# Shaping a minibinder against a DRBM domain-containing protein

The target is a DRBM domain-containing protein from Sistotremastrum.

Target sequence, possibly a single domain: MPGQTEWQRFQALIRAHQFQTDDYLNKLNELAQQNHINLTWNDTSDGPSHDKLWQSYPTVGGEALGKFLQAAANRQAARGLSAREVYSQIRGL

Starting binder sequence: SEEEEEVISFLEIAKGFDRDEKIAAIRAMIRYLERRARRSKDPKRRRDLRMGIEMLEELLRMLEQ

Computed backbone of the complex, before any changes:
């Protein structure tokens, strides 16, 4: 093995690919799929059905990345905020 | 309260994170709870949300020492 983790490879790919839209969740999922990176989202919810707290953070190549945890009122929003945080931090924005 | 239970549930999820990850996750949770408190018109709900925020802020201070 060259000594790079999948997360390190994914970071390099993100640095090399400026997304042209703000659909960060779909763009990260596409980038990972196209490059055979195992990207998954850890979602949890809590609270009553009409007022849920959703939390999400990614796992890349089996490495849980809790520093990108974000929260929102629904699952897709929490994932979207987490994906935006990944893109922003890795791109230095 | 329900808000305290949500914070405890979040902390159970974050328990396995390293120190810097815990700090980042707690800050994200505080931002979300602050947004939720601003939107709430129920004084009891706002008070409970602010208590949850205070719990997280205290934990941040302990982690950042």
């Amino acid at each position: 093995m060259p000594g790079q983790t999948e997360w390190q490879r994914f970071q390099a790919l993100i640095r090399a690919h400026q997304f042209q839209t703000d659909d960060y969740l779909n763009k990260l999922n596409e980038l990972a799929q196209q490059n055979h990176i195992n990207l998954t989202w850890n979602d949890t919810s809590d609270g009553p059905s009409h007022d849920k707290l959703w939390q999400s953070y990614p796992t890349v190549g089996g490495e849980a990345l809790g520093k990108f945890l974000q929260a929102a009122a629904n699952r897709q929003a929490a994932r979207g905020l987490s994906a935006r945080e990944v893109y922003s931090q890795i791109r230095g924005l | 309260s329900e808000e305290e239970e949500e914070v405890i549930s979040f902390l159970e999820i974050a328990k396995g994170f390293d120190r810097d990850e815990k700090i980042a996750a707690i800050r994200a949770m505080i931002r979300y709870l602050e947004r939720r408190a601003r939107r709430s018109k129920d004084p009891k709900r706002r008070r409970d949300l602010r208590m949850g925020i205070e719990m997280l802020e205290e934990l941040l201070r302990m982690l950042e020492q």

No affinity experiment stands behind what follows; structures and outcomes alike are predictions.

## The faces of helices 1 and 2

Assume the binder has arginine in place of Glu12, on helix 1. Is binding predicted to drop? Yes, and steeply. Neither side chain keeps a steady contact with the target, so the contacts do not explain the cost of this charge reversal. The starting design remains the incumbent, the best so far and the base for the next round.

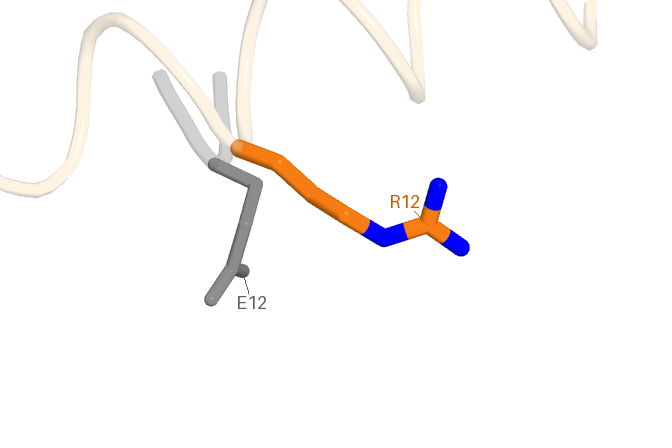
Arginine (orange) in place of Glu12 (gray), with no target residue (blue in other close-ups) near enough to draw. Each close-up shows one of several predicted models, with close polar atoms joined by dashes; the text goes by what most predictions agree on, which may be fewer bonds.

Would a variant with tyrosine in place of Met29 and methionine in place of Tyr32 beat the incumbent? Probably not; it is predicted to fall far short. Both original helix 2 residues lie against the target's Leu53 and Ala71, with Met29 also reaching Gln55 and Tyr32 reaching Ala72. The variant cannot be placed reliably. Shape may matter on this largely nonpolar patch, but neither change can be blamed alone.

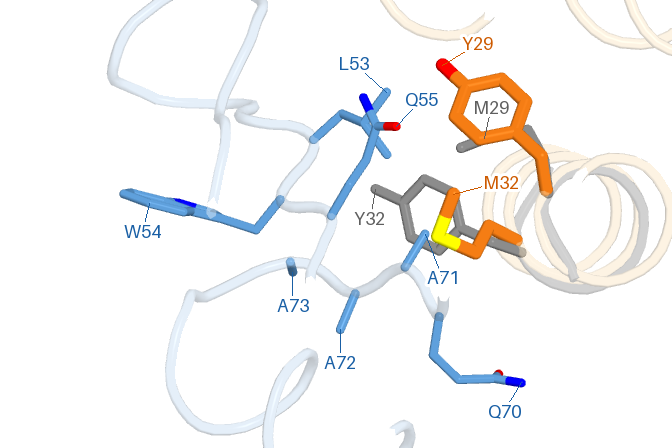
Tyrosine in place of Met29 and methionine in place of Tyr32, overlaid on the incumbent's pose near target Leu53, Gln55 and Ala71.

Does histidine in place of Phe10, with isoleucine in place of Tyr32, favour or disfavour binding? The pair is predicted to disfavour it strongly. In the incumbent, Phe10 rests on the target's Gln55 and Leu69, and Tyr32 on its Leu53, Ala71 and Ala72. Histidine is more polar and isoleucine lacks a broad ring, so either could explain why no dependable complex emerges.

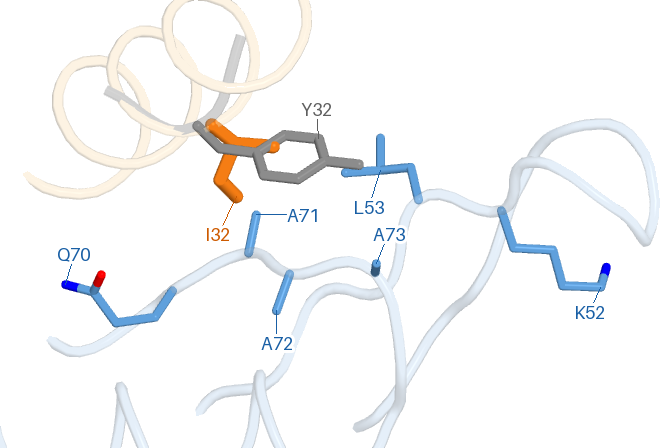
Isoleucine in place of Tyr32, overlaid on the incumbent's pose near target Leu53, Ala71 and Ala72.

Suppose valine stands in place of Ile13, on helix 1. Does the binder become poorer? No, it is predicted to be better, and the change is carried forward. Isoleucine touches Thr44 on a target strand; valine touches both Thr44 and Gln55, while the binder's Glu6 stops pressing on target Asp46. One carbon smaller, valine may let the helix sit more comfortably against the strands.

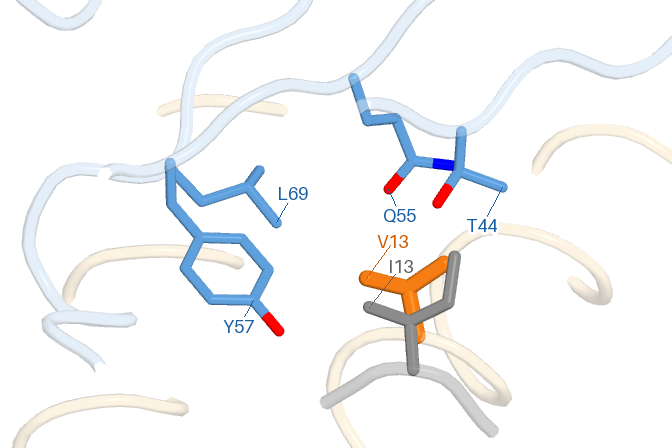
Valine in place of Ile13, with target Thr44, Gln55, Tyr57 and Leu69.

## Helices 2 and 3 and the target's loops

Does a variant with leucine in place of Ala24 and tyrosine in place of Arg45 outperform the incumbent? No, it is predicted to underperform badly. Ala24 sits against the target's Lys67, and Arg45, on helix 3, forms a salt bridge with target Asp51. The variant's position is uncertain, and added bulk cannot be separated from lost charge as the cause.

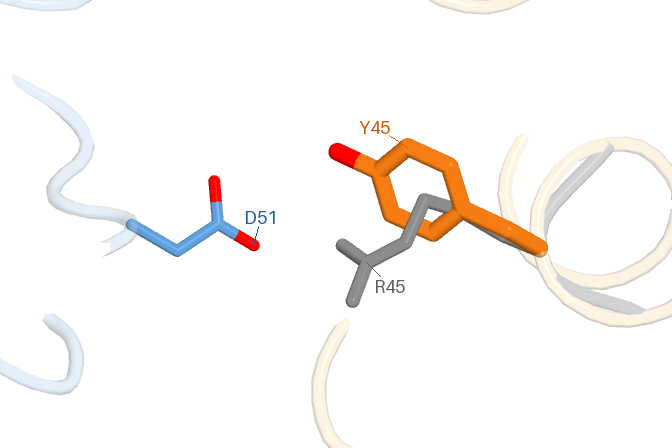
Tyrosine in place of Arg45, overlaid on the incumbent's pose beside target Asp51.

What is the verdict on arginine in place of Ala25: tighter, looser or the same? Much looser, by prediction. The methyl group of Ala25 nestles against the target's Leu69, whereas the arginine variant finds no convincing fit. A long, charged side chain probably cannot be accommodated at this close, nonpolar contact.

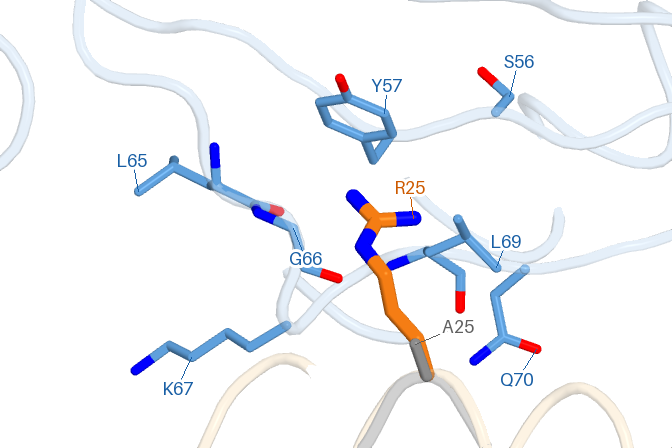
Arginine in place of Ala25, overlaid on the incumbent's pose among target Tyr57, Gly66, Lys67 and Leu69.

Assume isoleucine in place of Tyr32 is introduced alone. Is binding predicted to drop? Yes, sharply. Tyrosine covers the target's Leu53, Ala71 and Ala72, and with isoleucine the binder has no trustworthy placement. This time the change is isolated, suggesting that a short, branched side chain cannot stand in for the ring, however hydrophobic it is.

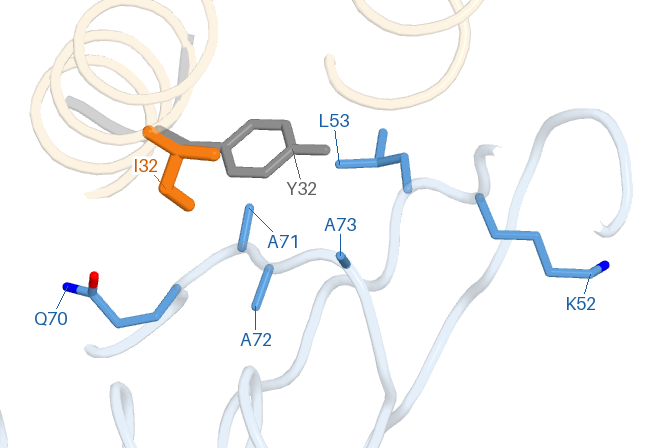
Isoleucine in place of Tyr32, superimposed on the incumbent's pose by target Leu53, Ala71, Ala72 and Ala73.

## The binder's loop and its flanking helices

With isoleucine in place of Glu6 and asparagine in place of Phe17, would the binder beat the incumbent? Probably not; its computed binding is far weaker. Glu6 touches target Leu53, while Phe17, in the loop after helix 1, lies against target Tyr57, Gly66 and Leu69. How the variant would sit is unclear. Trading that ring for a small amide is a plausible cause, though untested alone.

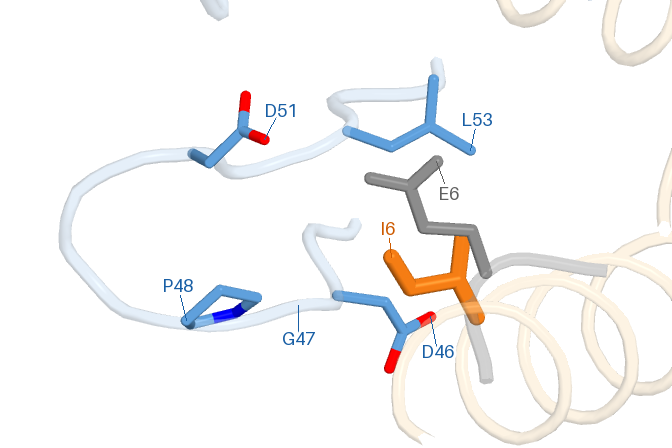
Isoleucine in place of Glu6, with target Asp46, Asp51 and Leu53.

Is binding favoured or disfavoured by valine in place of Ala14 together with aspartate in place of Glu21? It is predicted to be favoured, and both changes join the incumbent. Ala14 has no lasting contact, whereas valine grazes target Leu69. Aspartate keeps glutamate's hydrogen bond to the backbone of target Gly66 and its packing against Gly66 and Lys67. The binder's Arg35 loses its hydrogen bond to the backbone of target Ala71. A snugger fit may outweigh that loss, but neither change earns the credit alone.

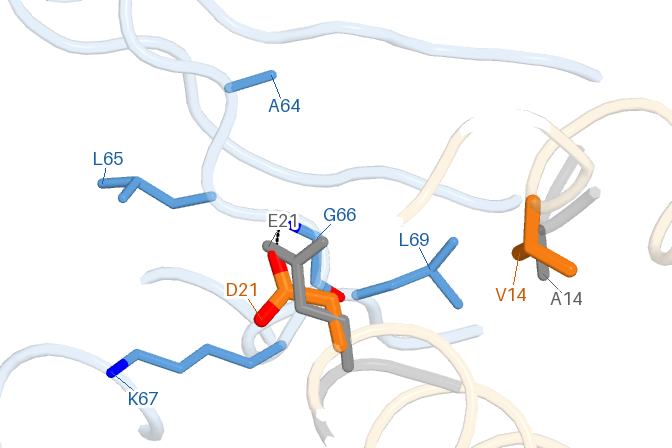
Valine in place of Ala14 and aspartate in place of Glu21, with target Gly66, Lys67 and Leu69.

Suppose helix 1 carries methionine in place of Glu2 and aspartate in place of Glu6. Is this a poorer binder? No, it is modelled as about equally good, so the incumbent stays. Methionine keeps the contact with target Pro48 and removes a negative charge near target Asp51. Aspartate, like glutamate, touches target Leu53 and holds a like charge near target Asp46, so any repulsion there presumably persists.

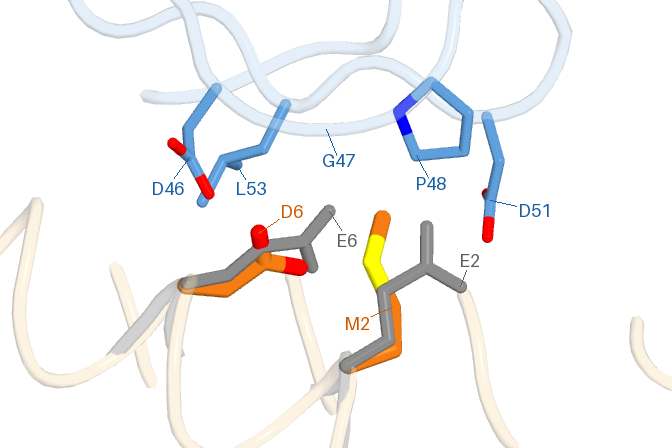
Methionine in place of Glu2 and aspartate in place of Glu6, with target Asp46, Pro48, Asp51 and Leu53.

Does phenylalanine in place of Glu5, with asparagine in place of Tyr32, outperform the incumbent? No, predicted binding is far worse. Glu5 only brushes target Asp46, while Tyr32 spans the patch around target Leu53. The variant yields no reliable arrangement. Given the result with isoleucine alone, the missing tyrosine is the likelier cause, although phenylalanine may contribute.

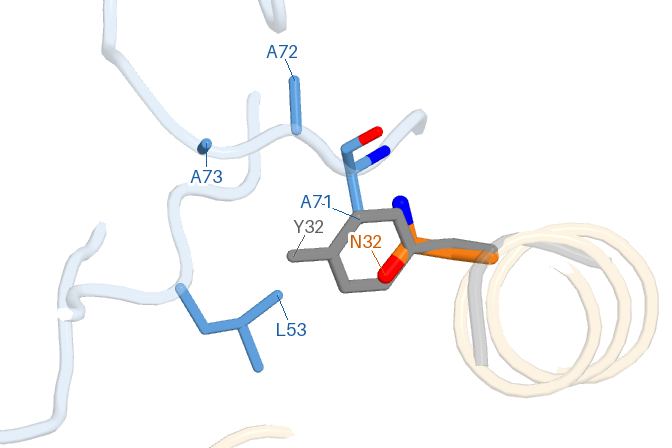
Asparagine in place of Tyr32, overlaid on the incumbent's pose near target Leu53, Ala71 and Ala72.

Is binding tighter, looser or the same with glycine in place of Ala28? It is predicted to be much looser. Alanine lightly touches the target's Leu69 and Gln70; glycine skims only Gln70. The binder's Ala25 also loses target Leu69, and its Met29 loses target Gln55 and Ala71. Glycine tends to destabilise helices, so it may unsettle this whole stretch of helix 2.

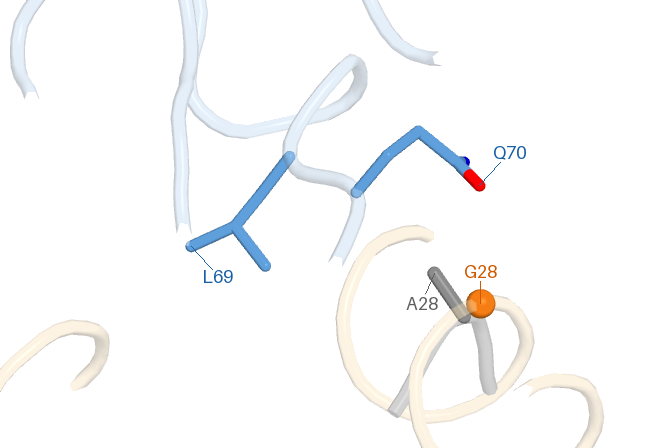
Glycine in place of Ala28, with target Leu69 and Gln70.

## Around the target's Asp46 and Asp51

Assume lysine is introduced in place of Glu6. Is binding predicted to drop? No, it is predicted to rise, and lysine is carried forward. Glutamate holds a negative charge close to the target's Asp46. Lysine keeps the contact with target Leu53, lies along Asp46, and gives target Asp51 both a salt bridge and a hydrogen bond to its backbone. The gain probably comes from turning repulsion into attraction.

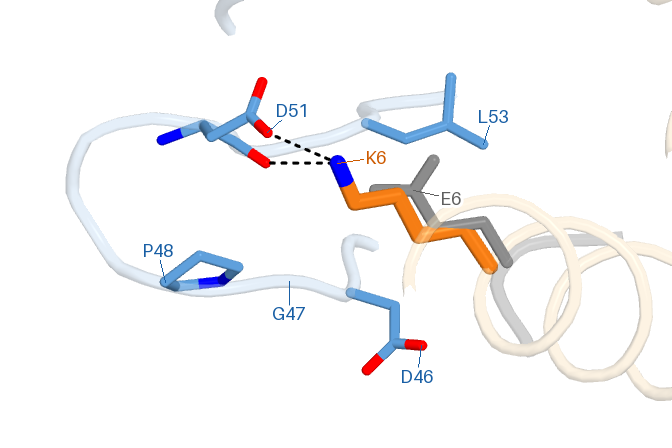
Lysine in place of Glu6, with target Asp46, Asp51 and Leu53.

If a variant has tryptophan in place of Met29 and asparagine in place of Arg36, would it beat the incumbent? Probably not; it is expected to bind far more weakly. Met29 fits against target Leu53 and Ala71, and Arg36 forms a salt bridge with target Asp51. No clear binding mode remains. The bulky ring may crowd the interface, the lost charge may matter, or both.

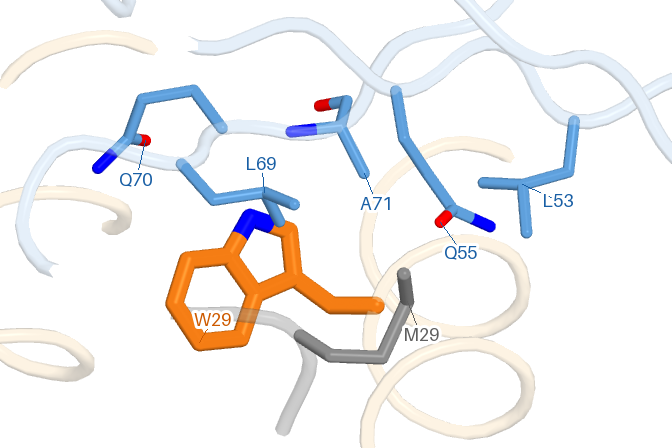
Tryptophan in place of Met29, with target Leu53, Gln55, Leu69 and Ala71.

Does aspartate in place of Glu5 favour or disfavour binding? It is predicted to do neither, and is not kept. Both acids make only glancing contact with the target's Asp46, so shortening this peripheral side chain probably alters little.

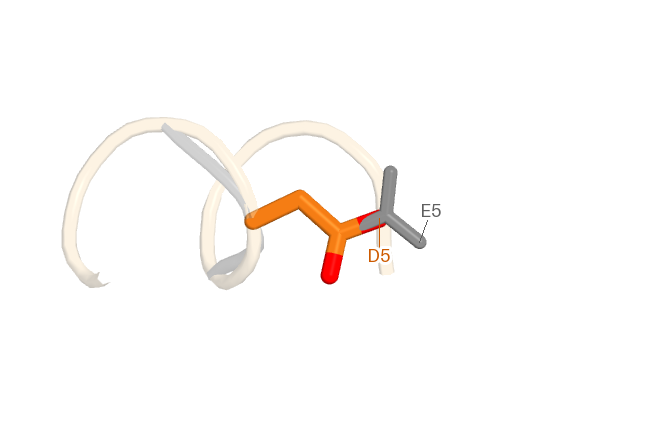
Aspartate in place of Glu5, with no target residue near enough to draw.

Suppose glutamine stands in place of Arg45. Does the binder become poorer? No, predicted binding is about as good as before, and the incumbent stays. The salt bridge to target Asp51 dwindles to a faint touch, while the binder's Glu2 gains contact with target Pro48. This bridge seems dispensable, perhaps because the binder's Lys6 and Arg36 also pair with that aspartate.

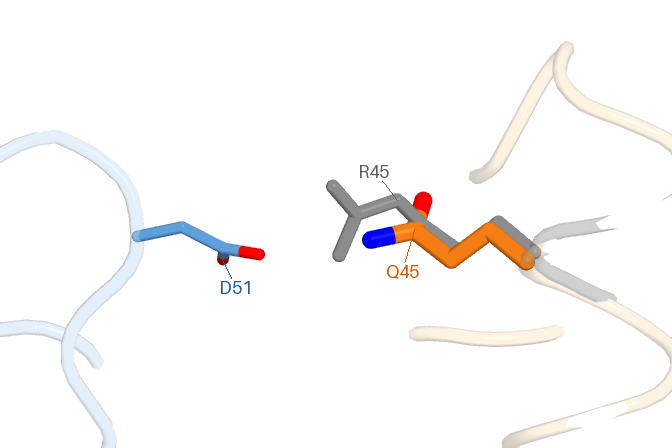
Glutamine in place of Arg45, beside target Asp51.

## Along the length of the binding face

Does a variant with alanine in place of Ser9 and leucine in place of Ala37 outperform the incumbent? No, they are predicted to perform alike, and neither change is kept. Alanine rests on target Asp46 as serine does, suggesting that the hydroxyl adds little. Position 37, on helix 2, makes no persistent contact with either side chain.

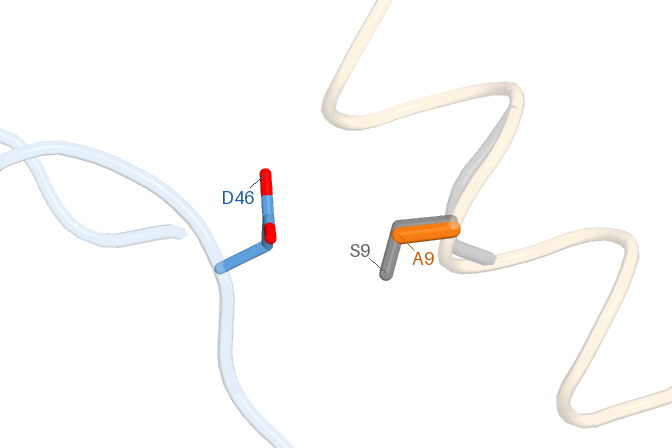
Alanine in place of Ser9, beside target Asp46.

What is the verdict on histidine in place of Phe17 with glutamate in place of Asp21: tighter, looser or the same? Far looser, as computed. Phe17 meets the target's Tyr57, Gly66 and Leu69, and Asp21 hydrogen bonds to that glycine's backbone; the variant cannot be positioned with confidence. Earlier incumbents hold their pose with Glu21, so suspicion falls on the more polar histidine, though this round does not isolate it.

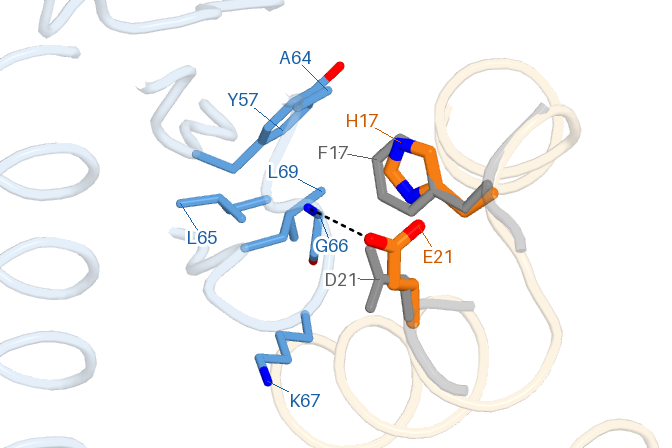
Histidine in place of Phe17 and glutamate in place of Asp21, with target Tyr57, Gly66, Lys67 and Leu69.

Assume leucine is introduced in place of Glu2. Is binding predicted to drop? No, it is predicted to stay level, and the incumbent stands. Leucine removes a like charge near target Asp51 but makes no steady contact of its own. Repulsion at this tip of helix 1 appears to cost little.

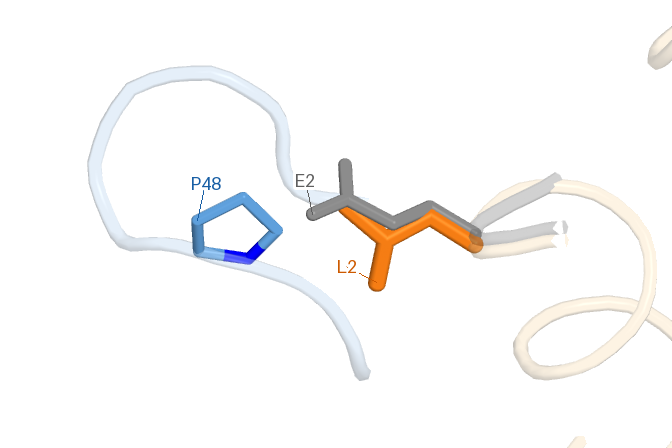
Leucine in place of Glu2, beside target Pro48.

## The interface as a whole

The best design carries lysine in place of Glu6, valine in place of both Ile13 and Ala14, and aspartate in place of Glu21. It is predicted to bind far better than the start, with a confidently modelled interface.

Its sequence: SEEEEKVISFLEVVKGFDRDDKIAAIRAMIRYLERRARRSKDPKRRRDLRMGIEMLEELLRMLEQ

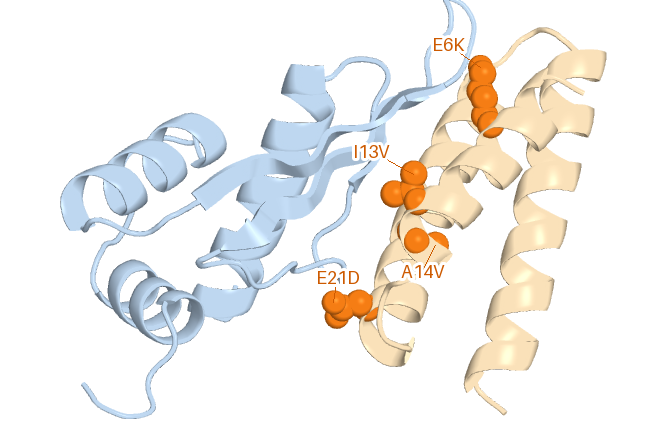
The whole final complex, with the target pale blue, the binder pale orange and side chains that differ from the start as orange spheres.

What does this target want from a binder? The predictions favour a closely fitted, largely nonpolar face. The binder's Phe10 and Phe17 cover target Leu69, with Phe17 also reaching Tyr57, while its flexible Met29 and aromatic Tyr32 cover target Leu53 and Ala71. Among these large side chains, small ones suit: valine at binder position 13 and alanine at 25 and 28. The binder's Val14 and Asp21 are favoured as a pair, with the aspartate bonding to the backbone of target Gly66.

Near the target's Asp46 and Asp51, the predictions favour lysine over an acid at binder position 6. The binder's Arg36 also pairs with Asp51, while its positions 2, 5, 9, 37 and 45 each tolerate at least one change without gain. The predictions argue against removing the ring at 32, placing arginine at 25 or glycine at 28, and, for reasons unexplained, reversing the charge at 12. Polar replacements for the phenylalanines and large rings at 29 also look worth avoiding, though that evidence comes only from paired changes.